Nanobody recognition of an XRE family transcriptional regulator

The target was an XRE family transcriptional regulator from Massilia.

Target sequence: MSTTTTDRKFVTIDVNNPAYNVGELLDTVMAKLAVKNDAALSRELGVSPTIVSNIRNVKVALSAAMMIRIHDVADMSITTIRSFLIAPPK

Starting nanobody sequence, numbered consecutively along the chain: QWQLVESGGGLVQAGGSLRLSCTASGFILSASLVGWYRQTAGNEREWVAFITRRGIIDYADSVKGRFTISRDNAKNTVYLQMNSLKPEDTAVYYCAAFSRGGGADSWGQGTPVTVSS

Modelled complex:
Amino acid sequence: MSTTTTDRKFVTIDVNNPAYNVGELLDTVMAKLAVKNDAALSRELGVSPTIVSNIRNVKVALSAAMMIRIHDVADMSITTIRSFLIAPPK
Amino acid sequence: QWQLVESGGGLVQAGGSLRLSCTASGFILSASLVGWYRQTAGNEREWVAFITRRGIIDYADSVKGRFTISRDNAKNTVYLQMNSLKPEDTAVYYCAAFSRGGGADSWGQGTPVTVSS
Repeated sequence: MSTTTTDRKFVTIDVNNPAYNVGELLDTVMAKLAVKNDAALSRELGVSPTIVSNIRNVKVALSAAMMIRIHDVADMSITTIRSFLIAPPK
Repeated sequence: QWQLVESGGGLVQAGGSLRLSCTASGFILSASLVGWYRQTAGNEREWVAFITRRGIIDYADSVKGRFTISRDNAKNTVYLQMNSLKPEDTAVYYCAAFSRGGGADSWGQGTPVTVSS
């Protein structure tokens, strides 16, 4: 018996999904890191303020690389990070 | 005026339990990200747990499995149930509420917790 990839649904990031709430993710990271604004957040993450602004304003999707960076810097599990971005499982 | 008030702290023996409360007045707590923090003398505040508007929850590794955060929207209150307390949990506990795009909108005054061995 075999299973094909078409029978398995990967949960992918869809920025248009109502569950996509990257702003709340960034605010939660800021709370954990005790930083007051996106400029300070960008310094903690080691990225430009433009990158943080584009993510917050949904000009770009949150990338896998940025999820790993948040995981490493803020001690936030990948599962928790994804919980801000995808609908919860039924 | 918009305020957060922590309560429920006190003295407890190791292995014991306490439930902390964080009640908001002047604003809707369920519309905020709420975090619990703790601070010992001479140290910076340490994050303990959060609960988001959608109910996403996480804990610091040092308290995972022993502490539970929850929310009662009817009472405009967030709780921190602290079980299996250790002397290392001794601290002043603070709650904070955060809105989009910034640091904390409001902090409580703190509630002291002392865990004796």

All structures and outcomes described here were predicted by a model, and none was measured in the laboratory.

1. The first candidate carried G102Y in the nanobody's CDR3, where the glycine had only grazed target M30 and K36. Predicted binding was weaker than for the starting design. The model could not place the variant reliably, so no contacts were available to explain the loss.

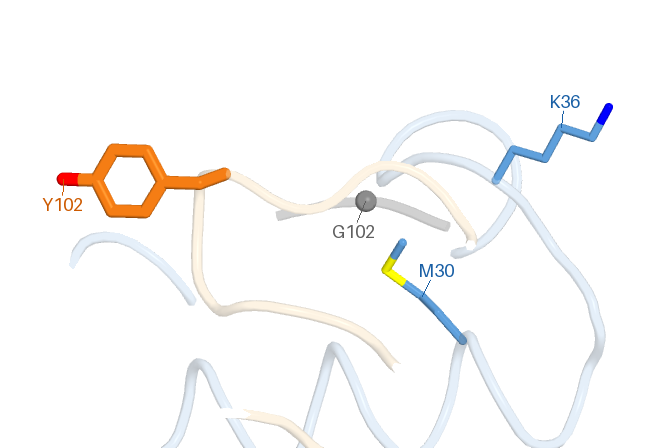
G102Y is laid onto the earlier design's pose near target M30 and K36, with the old residue gray, the new one orange and the target's residues blue. Here and below, any dashes link polar atoms that lie close in one sampled model; the description keeps to bonds found in a majority of the models.

2. I56F in CDR2 was combined with R100P and G103I in CDR3. The isoleucine had rested against target S83 and F84, the arginine had brushed target D27, and the glycine had shared a backbone-to-backbone hydrogen bond with target K36. This candidate was predicted to bind worse. Its position on the target was uncertain, and no one mutation could be blamed.

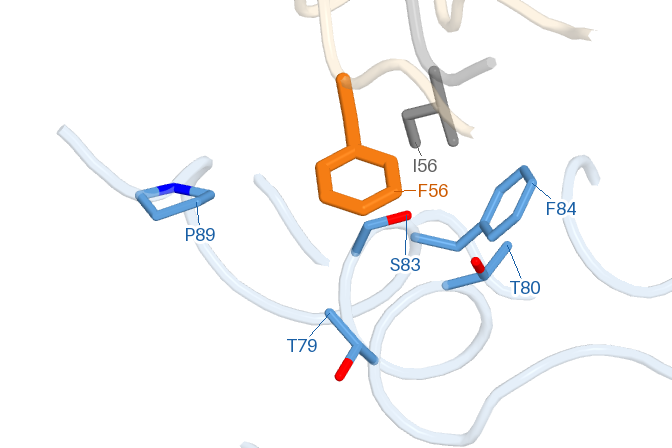
I56F is shown with target T79, T80, S83, F84 and P89.

3. The next candidate joined I56F and R100P to F98H, replacing a CDR3 phenylalanine that had lain against target A31. Predicted affinity was lower than that of the starting design. No dependable complex emerged. A polar histidine may suit alanine's methyl group less well, but its effect was not separated from the others.

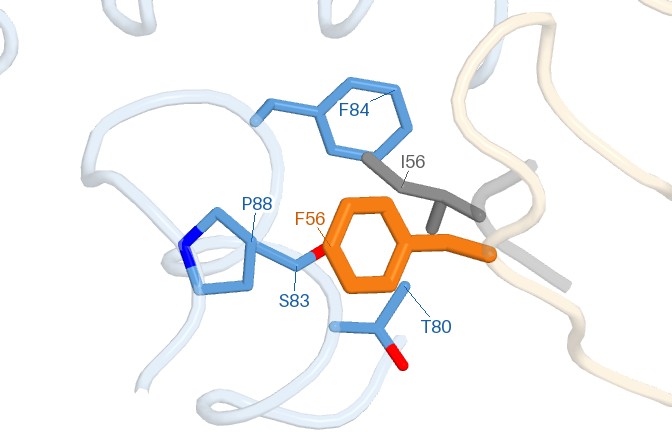
I56F appears beside target T80, S83, F84 and P88.

4. I56F, beside target S83 and F84, was paired with S99D at a CDR3 position that had made no lasting contact. By the model, the pair was less likely to bind. The binding geometry was unresolved, leaving either the larger ring or the added negative charge as a possible cause.

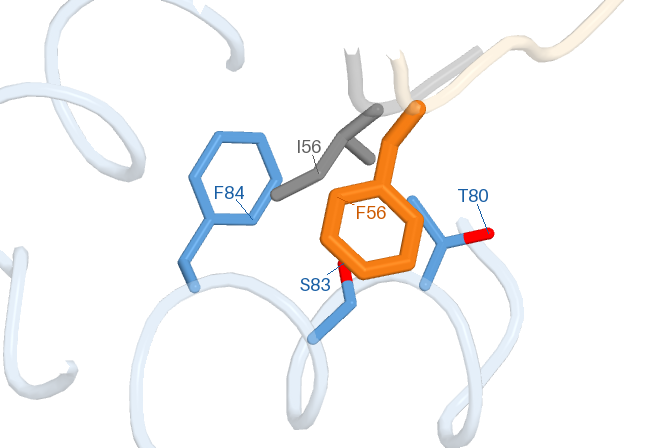
Target T80, S83 and F84 are drawn around I56F.

5. Here I56F came with D58Y in CDR2 and G102M in CDR3. The aspartate had lightly touched target K32, S77 and T80, and the glycine target M30 and K36. The result was expected to be a weaker binder. Every mutation added bulk, but without a reliable pose, crowding remained a guess.

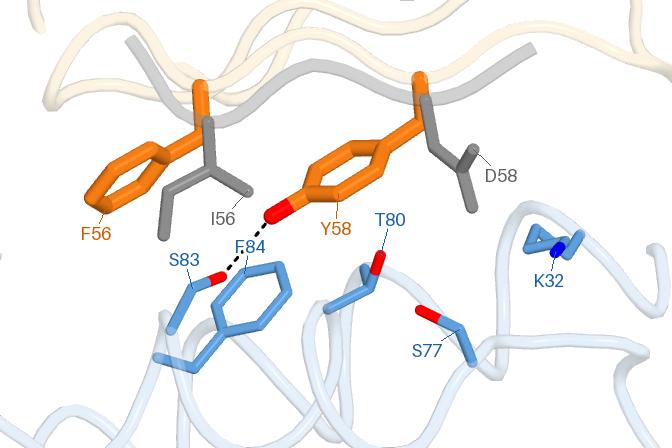
D58Y and I56F are shown with target K32, S77, T80, S83 and F84.

6. R54G in CDR2 accompanied G103I and D105S in CDR3. The arginine had hydrogen-bonded to the backbone of target A19, S83 and F84, and the glycine to that of target K36, while the aspartate had no regular partner. Predicted binding was essentially unchanged, and the starting design was retained. G54 only skimmed target E24, I103 only skimmed target K36, and S105 remained free. The lost bonds were apparently either dispensable in this setting or offset by something else.

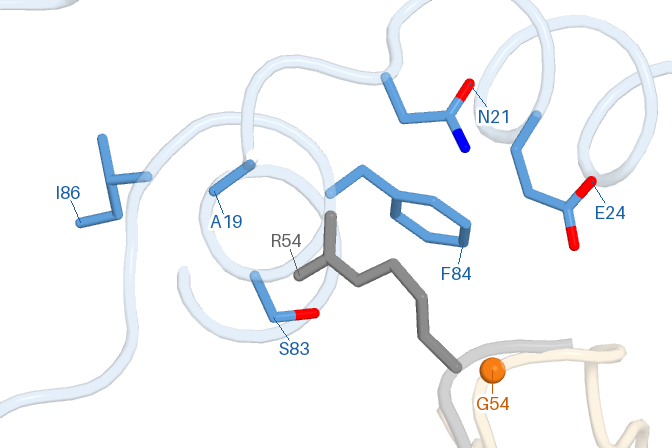
R54G is shown with target A19, N21, E24, S83, F84 and I86.

7. F50W and T52N in CDR2 were introduced with S99H in CDR3. The phenylalanine had sat against target T28, K32, M76 and F84, and the threonine against F84, while the serine had no stable contact. The model predicted lower affinity and gave no trustworthy pose. A larger ring or a more polar neighbor may have disturbed the CDR2 packing, though neither was tested alone.

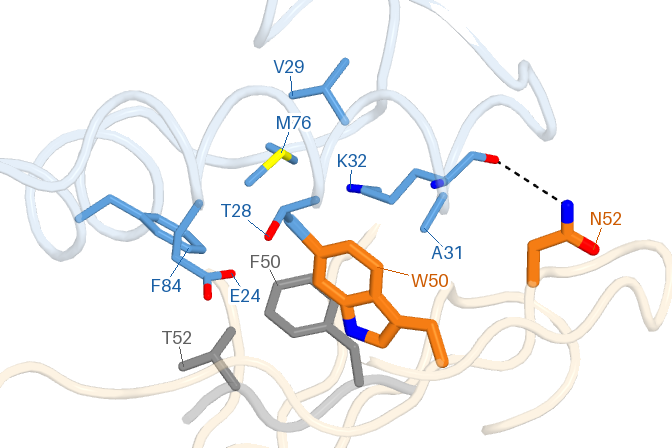
F50W and T52N appear with target residues including E24, T28, K32, M76 and F84.

8. F98N alone replaced the CDR3 ring that had met target A31. This candidate was predicted to bind worse than the starting design. Although its placement was uncertain, the result suggested that a small polar amide could not substitute for an aromatic surface against this part of the target helix.

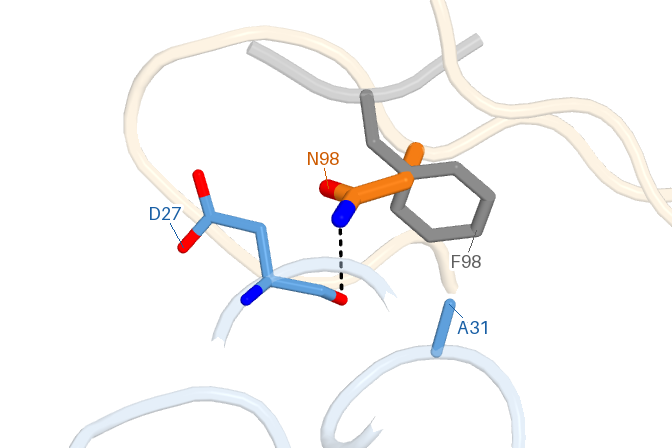
F98N is drawn beside target D27 and A31.

9. G103W put a tryptophan in place of the CDR3 glycine that had bonded to the backbone of target K36. Predicted affinity stayed about level, so the starting design remained the best design so far. The ring leaned on K36 in place of the hydrogen bond, and nanobody R53 gained a salt bridge to target E24. Gains and losses may have canceled.

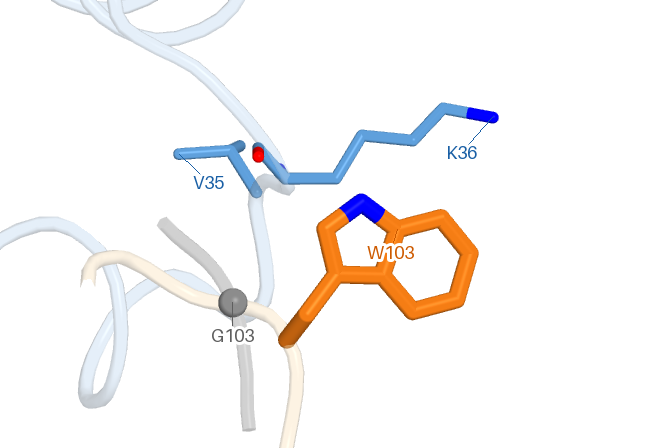
G103W is shown with target V35 and K36.

10. L29S, at a CDR1 position without a persistent target contact, was combined with I56F, next to target S83 and F84. Weaker binding was predicted, and the model did not settle on a complex. I56F was by now a recurring suspect, although the leucine might also have supported the shape of its own loop.

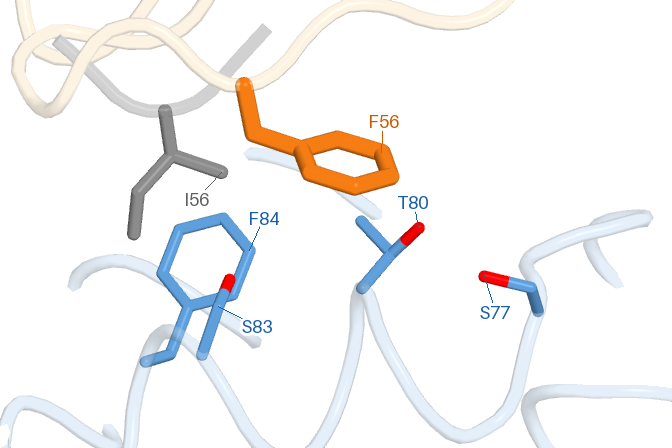
I56F appears with target S77, T80, S83 and F84.

11. L33V in CDR1, R54Y in CDR2 and F98Y in CDR3 were made together. The leucine had contacted target T28 and A31, the arginine the backbone of target A19, S83 and F84, and the phenylalanine target A31. Predicted binding was much stronger, and this became the best design so far. V33 lay against target E24, D27 and T28, and Y98 against target M30 and A31. Y54 met target N21 and E24, bonding to E24 through its own backbone. The backbones of nanobody R100 and G101 gained hydrogen bonds to target D27 and the backbone of target D38, respectively, while nanobody F50 lost touch with target M76. The loops seemed to have settled more favorably along the helix, though this candidate alone could not apportion the credit.

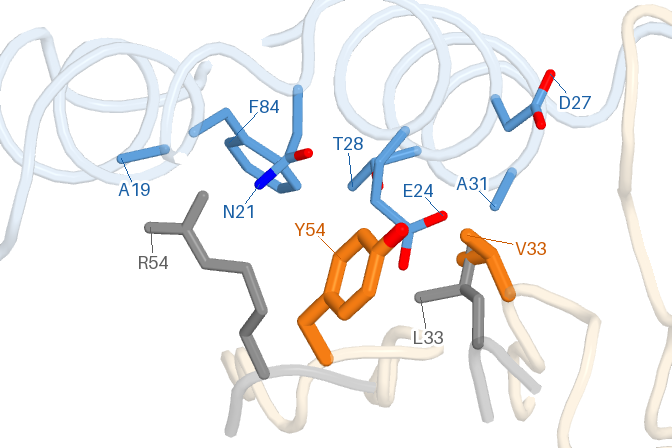
R54Y and L33V are shown with target A19, N21, E24, D27, T28, A31 and F84.

12. In that new design, Y54S removed the CDR2 ring that had rested on target N21 and E24. Predicted affinity was higher, and the mutation was kept. Serine preserved the backbone hydrogen bond to E24 and added one from its side chain. A short hydroxyl donor probably served the carboxylate better than a large ring did.

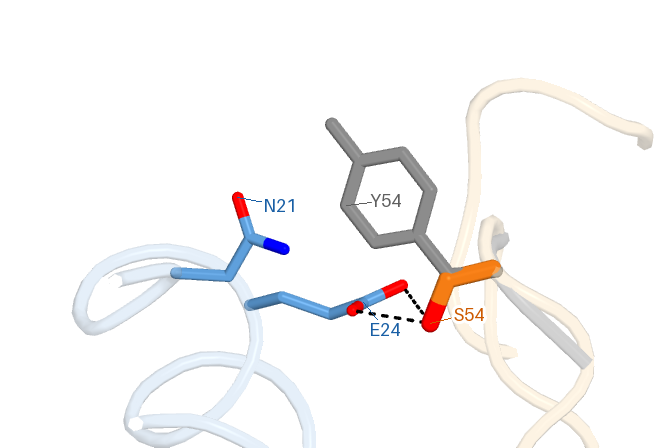
Y54S is drawn with target N21 and E24.

13. S54G, Y98F and R100P were then applied together. The serine had bonded to target E24, the tyrosine had covered target M30 and A31, and the arginine's backbone had bonded to target D27. This candidate was expected to be a far weaker binder. G54 kept only the backbone bond to E24, while F98 held the ring's contacts and also reached target A34. P100 scarcely met D27, and nanobody G101 lost its bond to target D38. Lost hydrogen bonds seemed a likelier cause than altered packing.

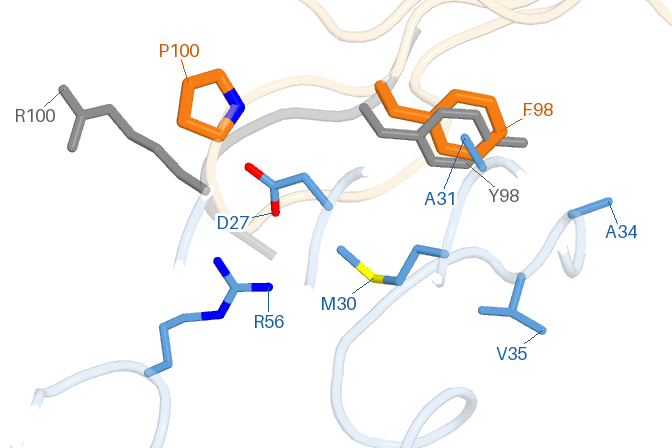
Y98F and R100P appear with target D27, M30, A31, A34, V35 and R56.

14. R100P by itself changed the CDR3 residue whose backbone had bonded to target D27. Predicted binding was much weaker than for the best design so far. That bond disappeared, as did the bond from nanobody G101 to target D38 and the contact of nanobody W107 with target A34. Proline has no amide hydrogen to donate and restricts the backbone, so it probably both removed an anchor and distorted the loop. It could have accounted for much of the preceding loss.

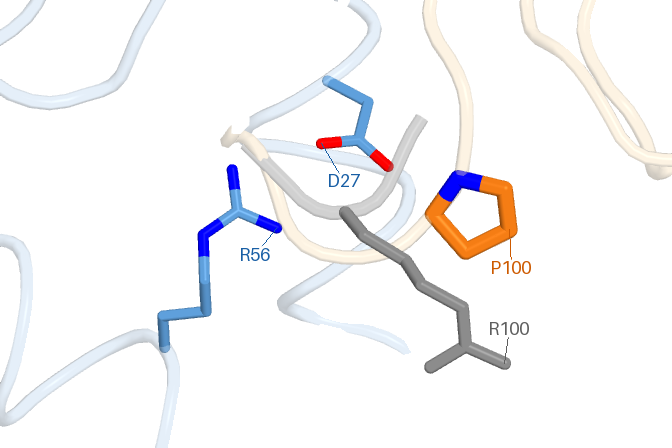
R100P is shown beside target D27 and R56.

15. G103I alone replaced the CDR3 glycine paired with the backbone of target K36. The candidate was predicted to bind worse and was set aside. Isoleucine touched K36 without the hydrogen bond, and the bond between nanobody G101 and target D38 also went. Substitutions here had been tolerated in candidates 6 and 9, perhaps because their parent had no D38 bond to lose.

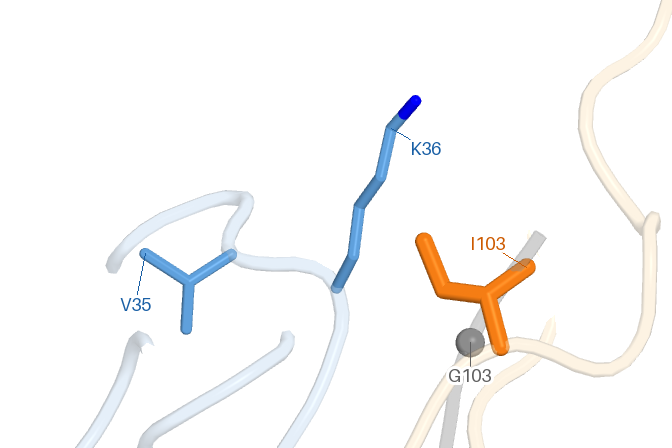
G103I is drawn with target V35 and K36.

16. G102Y and A104I were combined in CDR3. The glycine had made glancing contact with target M30, K36 and N37, and the alanine with K36. This candidate was predicted to bind better, and both mutations were carried forward. Y102 only brushed M30 and K36, and I104 had no steady partner, but nanobody Y98 gained contact with target D27. The mutated residues' own contacts did not explain the gain, which may have come from loop shape. Since G102Y alone had been unfavorable in the starting design, either A104I or the intervening mutations presumably mattered.

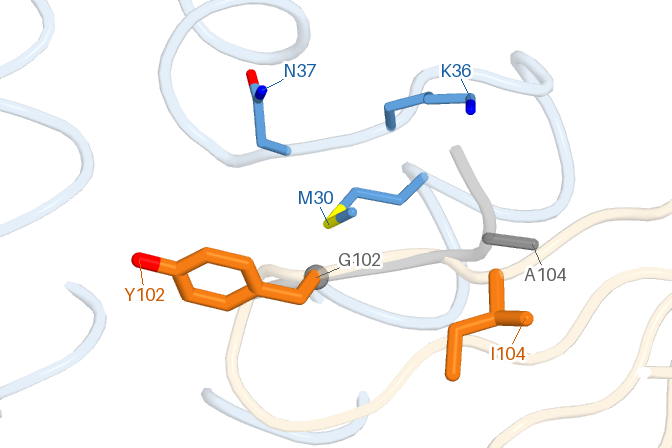
G102Y and A104I are shown with target M30, K36 and N37.

17. I56F, R100P and G103I were tried together on this updated design. The isoleucine had contacted target F84, while the arginine and glycine backbones had bonded to target D27 and K36, respectively. Predicted affinity was far lower. F56 lay against target T80 instead, both backbone bonds vanished, and nanobody G101 lost its bonds to target D27 and D38. A new salt bridge from nanobody D58 to target K32 and a hydrogen bond from nanobody Y98 to the backbone of target V35 did not compensate. The damage was consistent with the separate effects of R100P and G103I.

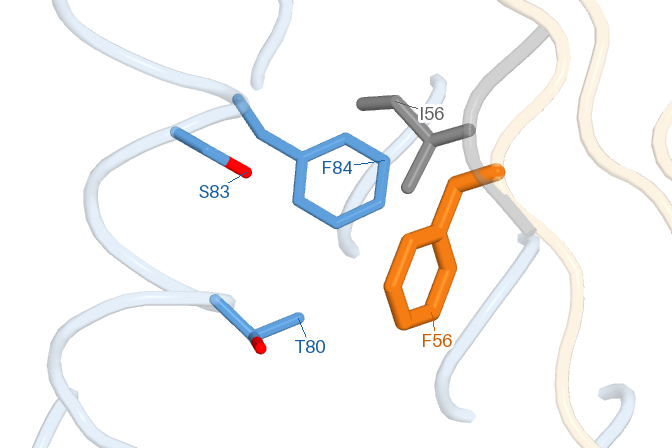
I56F is drawn beside target T80, S83 and F84.

18. V33L restored the original CDR1 leucine where valine had fitted against target D27 and T28. By the model, this candidate was much less likely to bind, and valine stayed. Leucine touched the same residues, but packing was lost between nanobody R53 and target E24 and between nanobody Y98 and target D27. The longer side chain may have held the neighboring loops away from the helix, which would also make L33V a contributor to the gain in candidate 11.

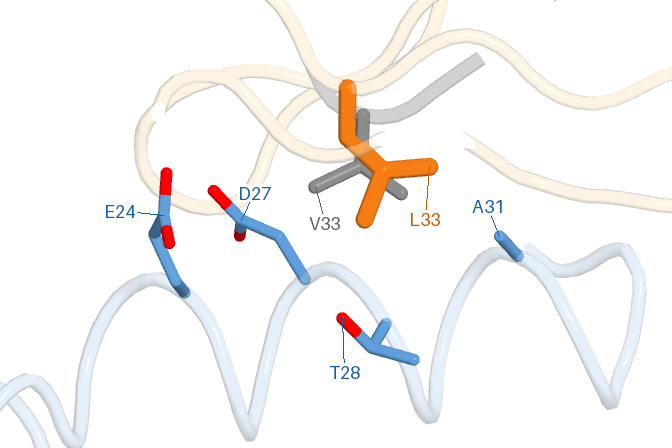
V33L appears with target E24, D27, T28 and A31.

The best design overall was candidate 16, which differed from the start by L33V, R54S, F98Y, G102Y and A104I. Its predicted binding was much stronger than that of the starting design, and its interface was modelled with confidence.

Final sequence: QWQLVESGGGLVQAGGSLRLSCTASGFILSASVVGWYRQTAGNEREWVAFITRSGIIDYADSVKGRFTISRDNAKNTVYLQMNSLKPEDTAVYYCAAYSRGYGIDSWGQGTPVTVSS

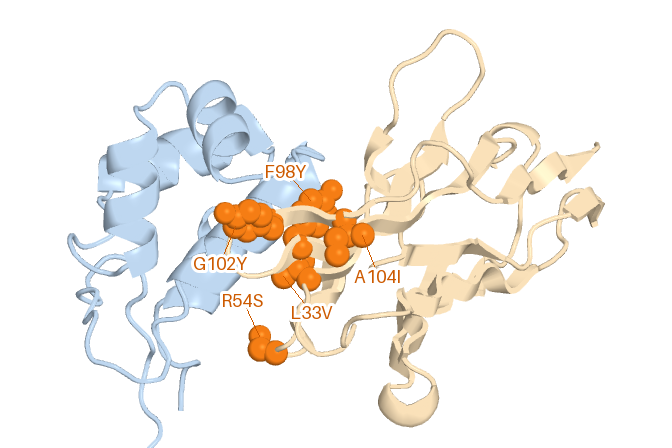
The whole final complex is shown with the target pale blue, the nanobody pale orange and the side chains that differ from the start as orange spheres.

The predictions favored a binder that fitted closely along the target helix from E24 to K32 and hydrogen-bonded to its acidic residues and the following loop. At nanobody position 33, compact valine was strongly preferred to leucine. Position 98 favored an aromatic ring, with tyrosine covering target D27, M30 and A31, although its advantage over phenylalanine was never isolated. Position 54 favored a small hydrogen-bond donor, serine, which joined nanobody T52 and the R53 backbone around target E24. Further support came from nanobody Y37 against target A31 and A34, W47 and F50 against target K32, and I56 against target F84.

In the rest of CDR3, the predictions chiefly favored an available backbone: R100 and G101 bonded to target D27, G101 also to target D38, and G103 to target K36. Bulky residues at 102 and 104 helped as a pair despite little direct contact. The changes to avoid were proline at 100, leucine at 33, asparagine at 98 and, once this network had formed, isoleucine at 103. Phenylalanine at 56 was never tested alone, but every candidate carrying it was predicted to bind worse.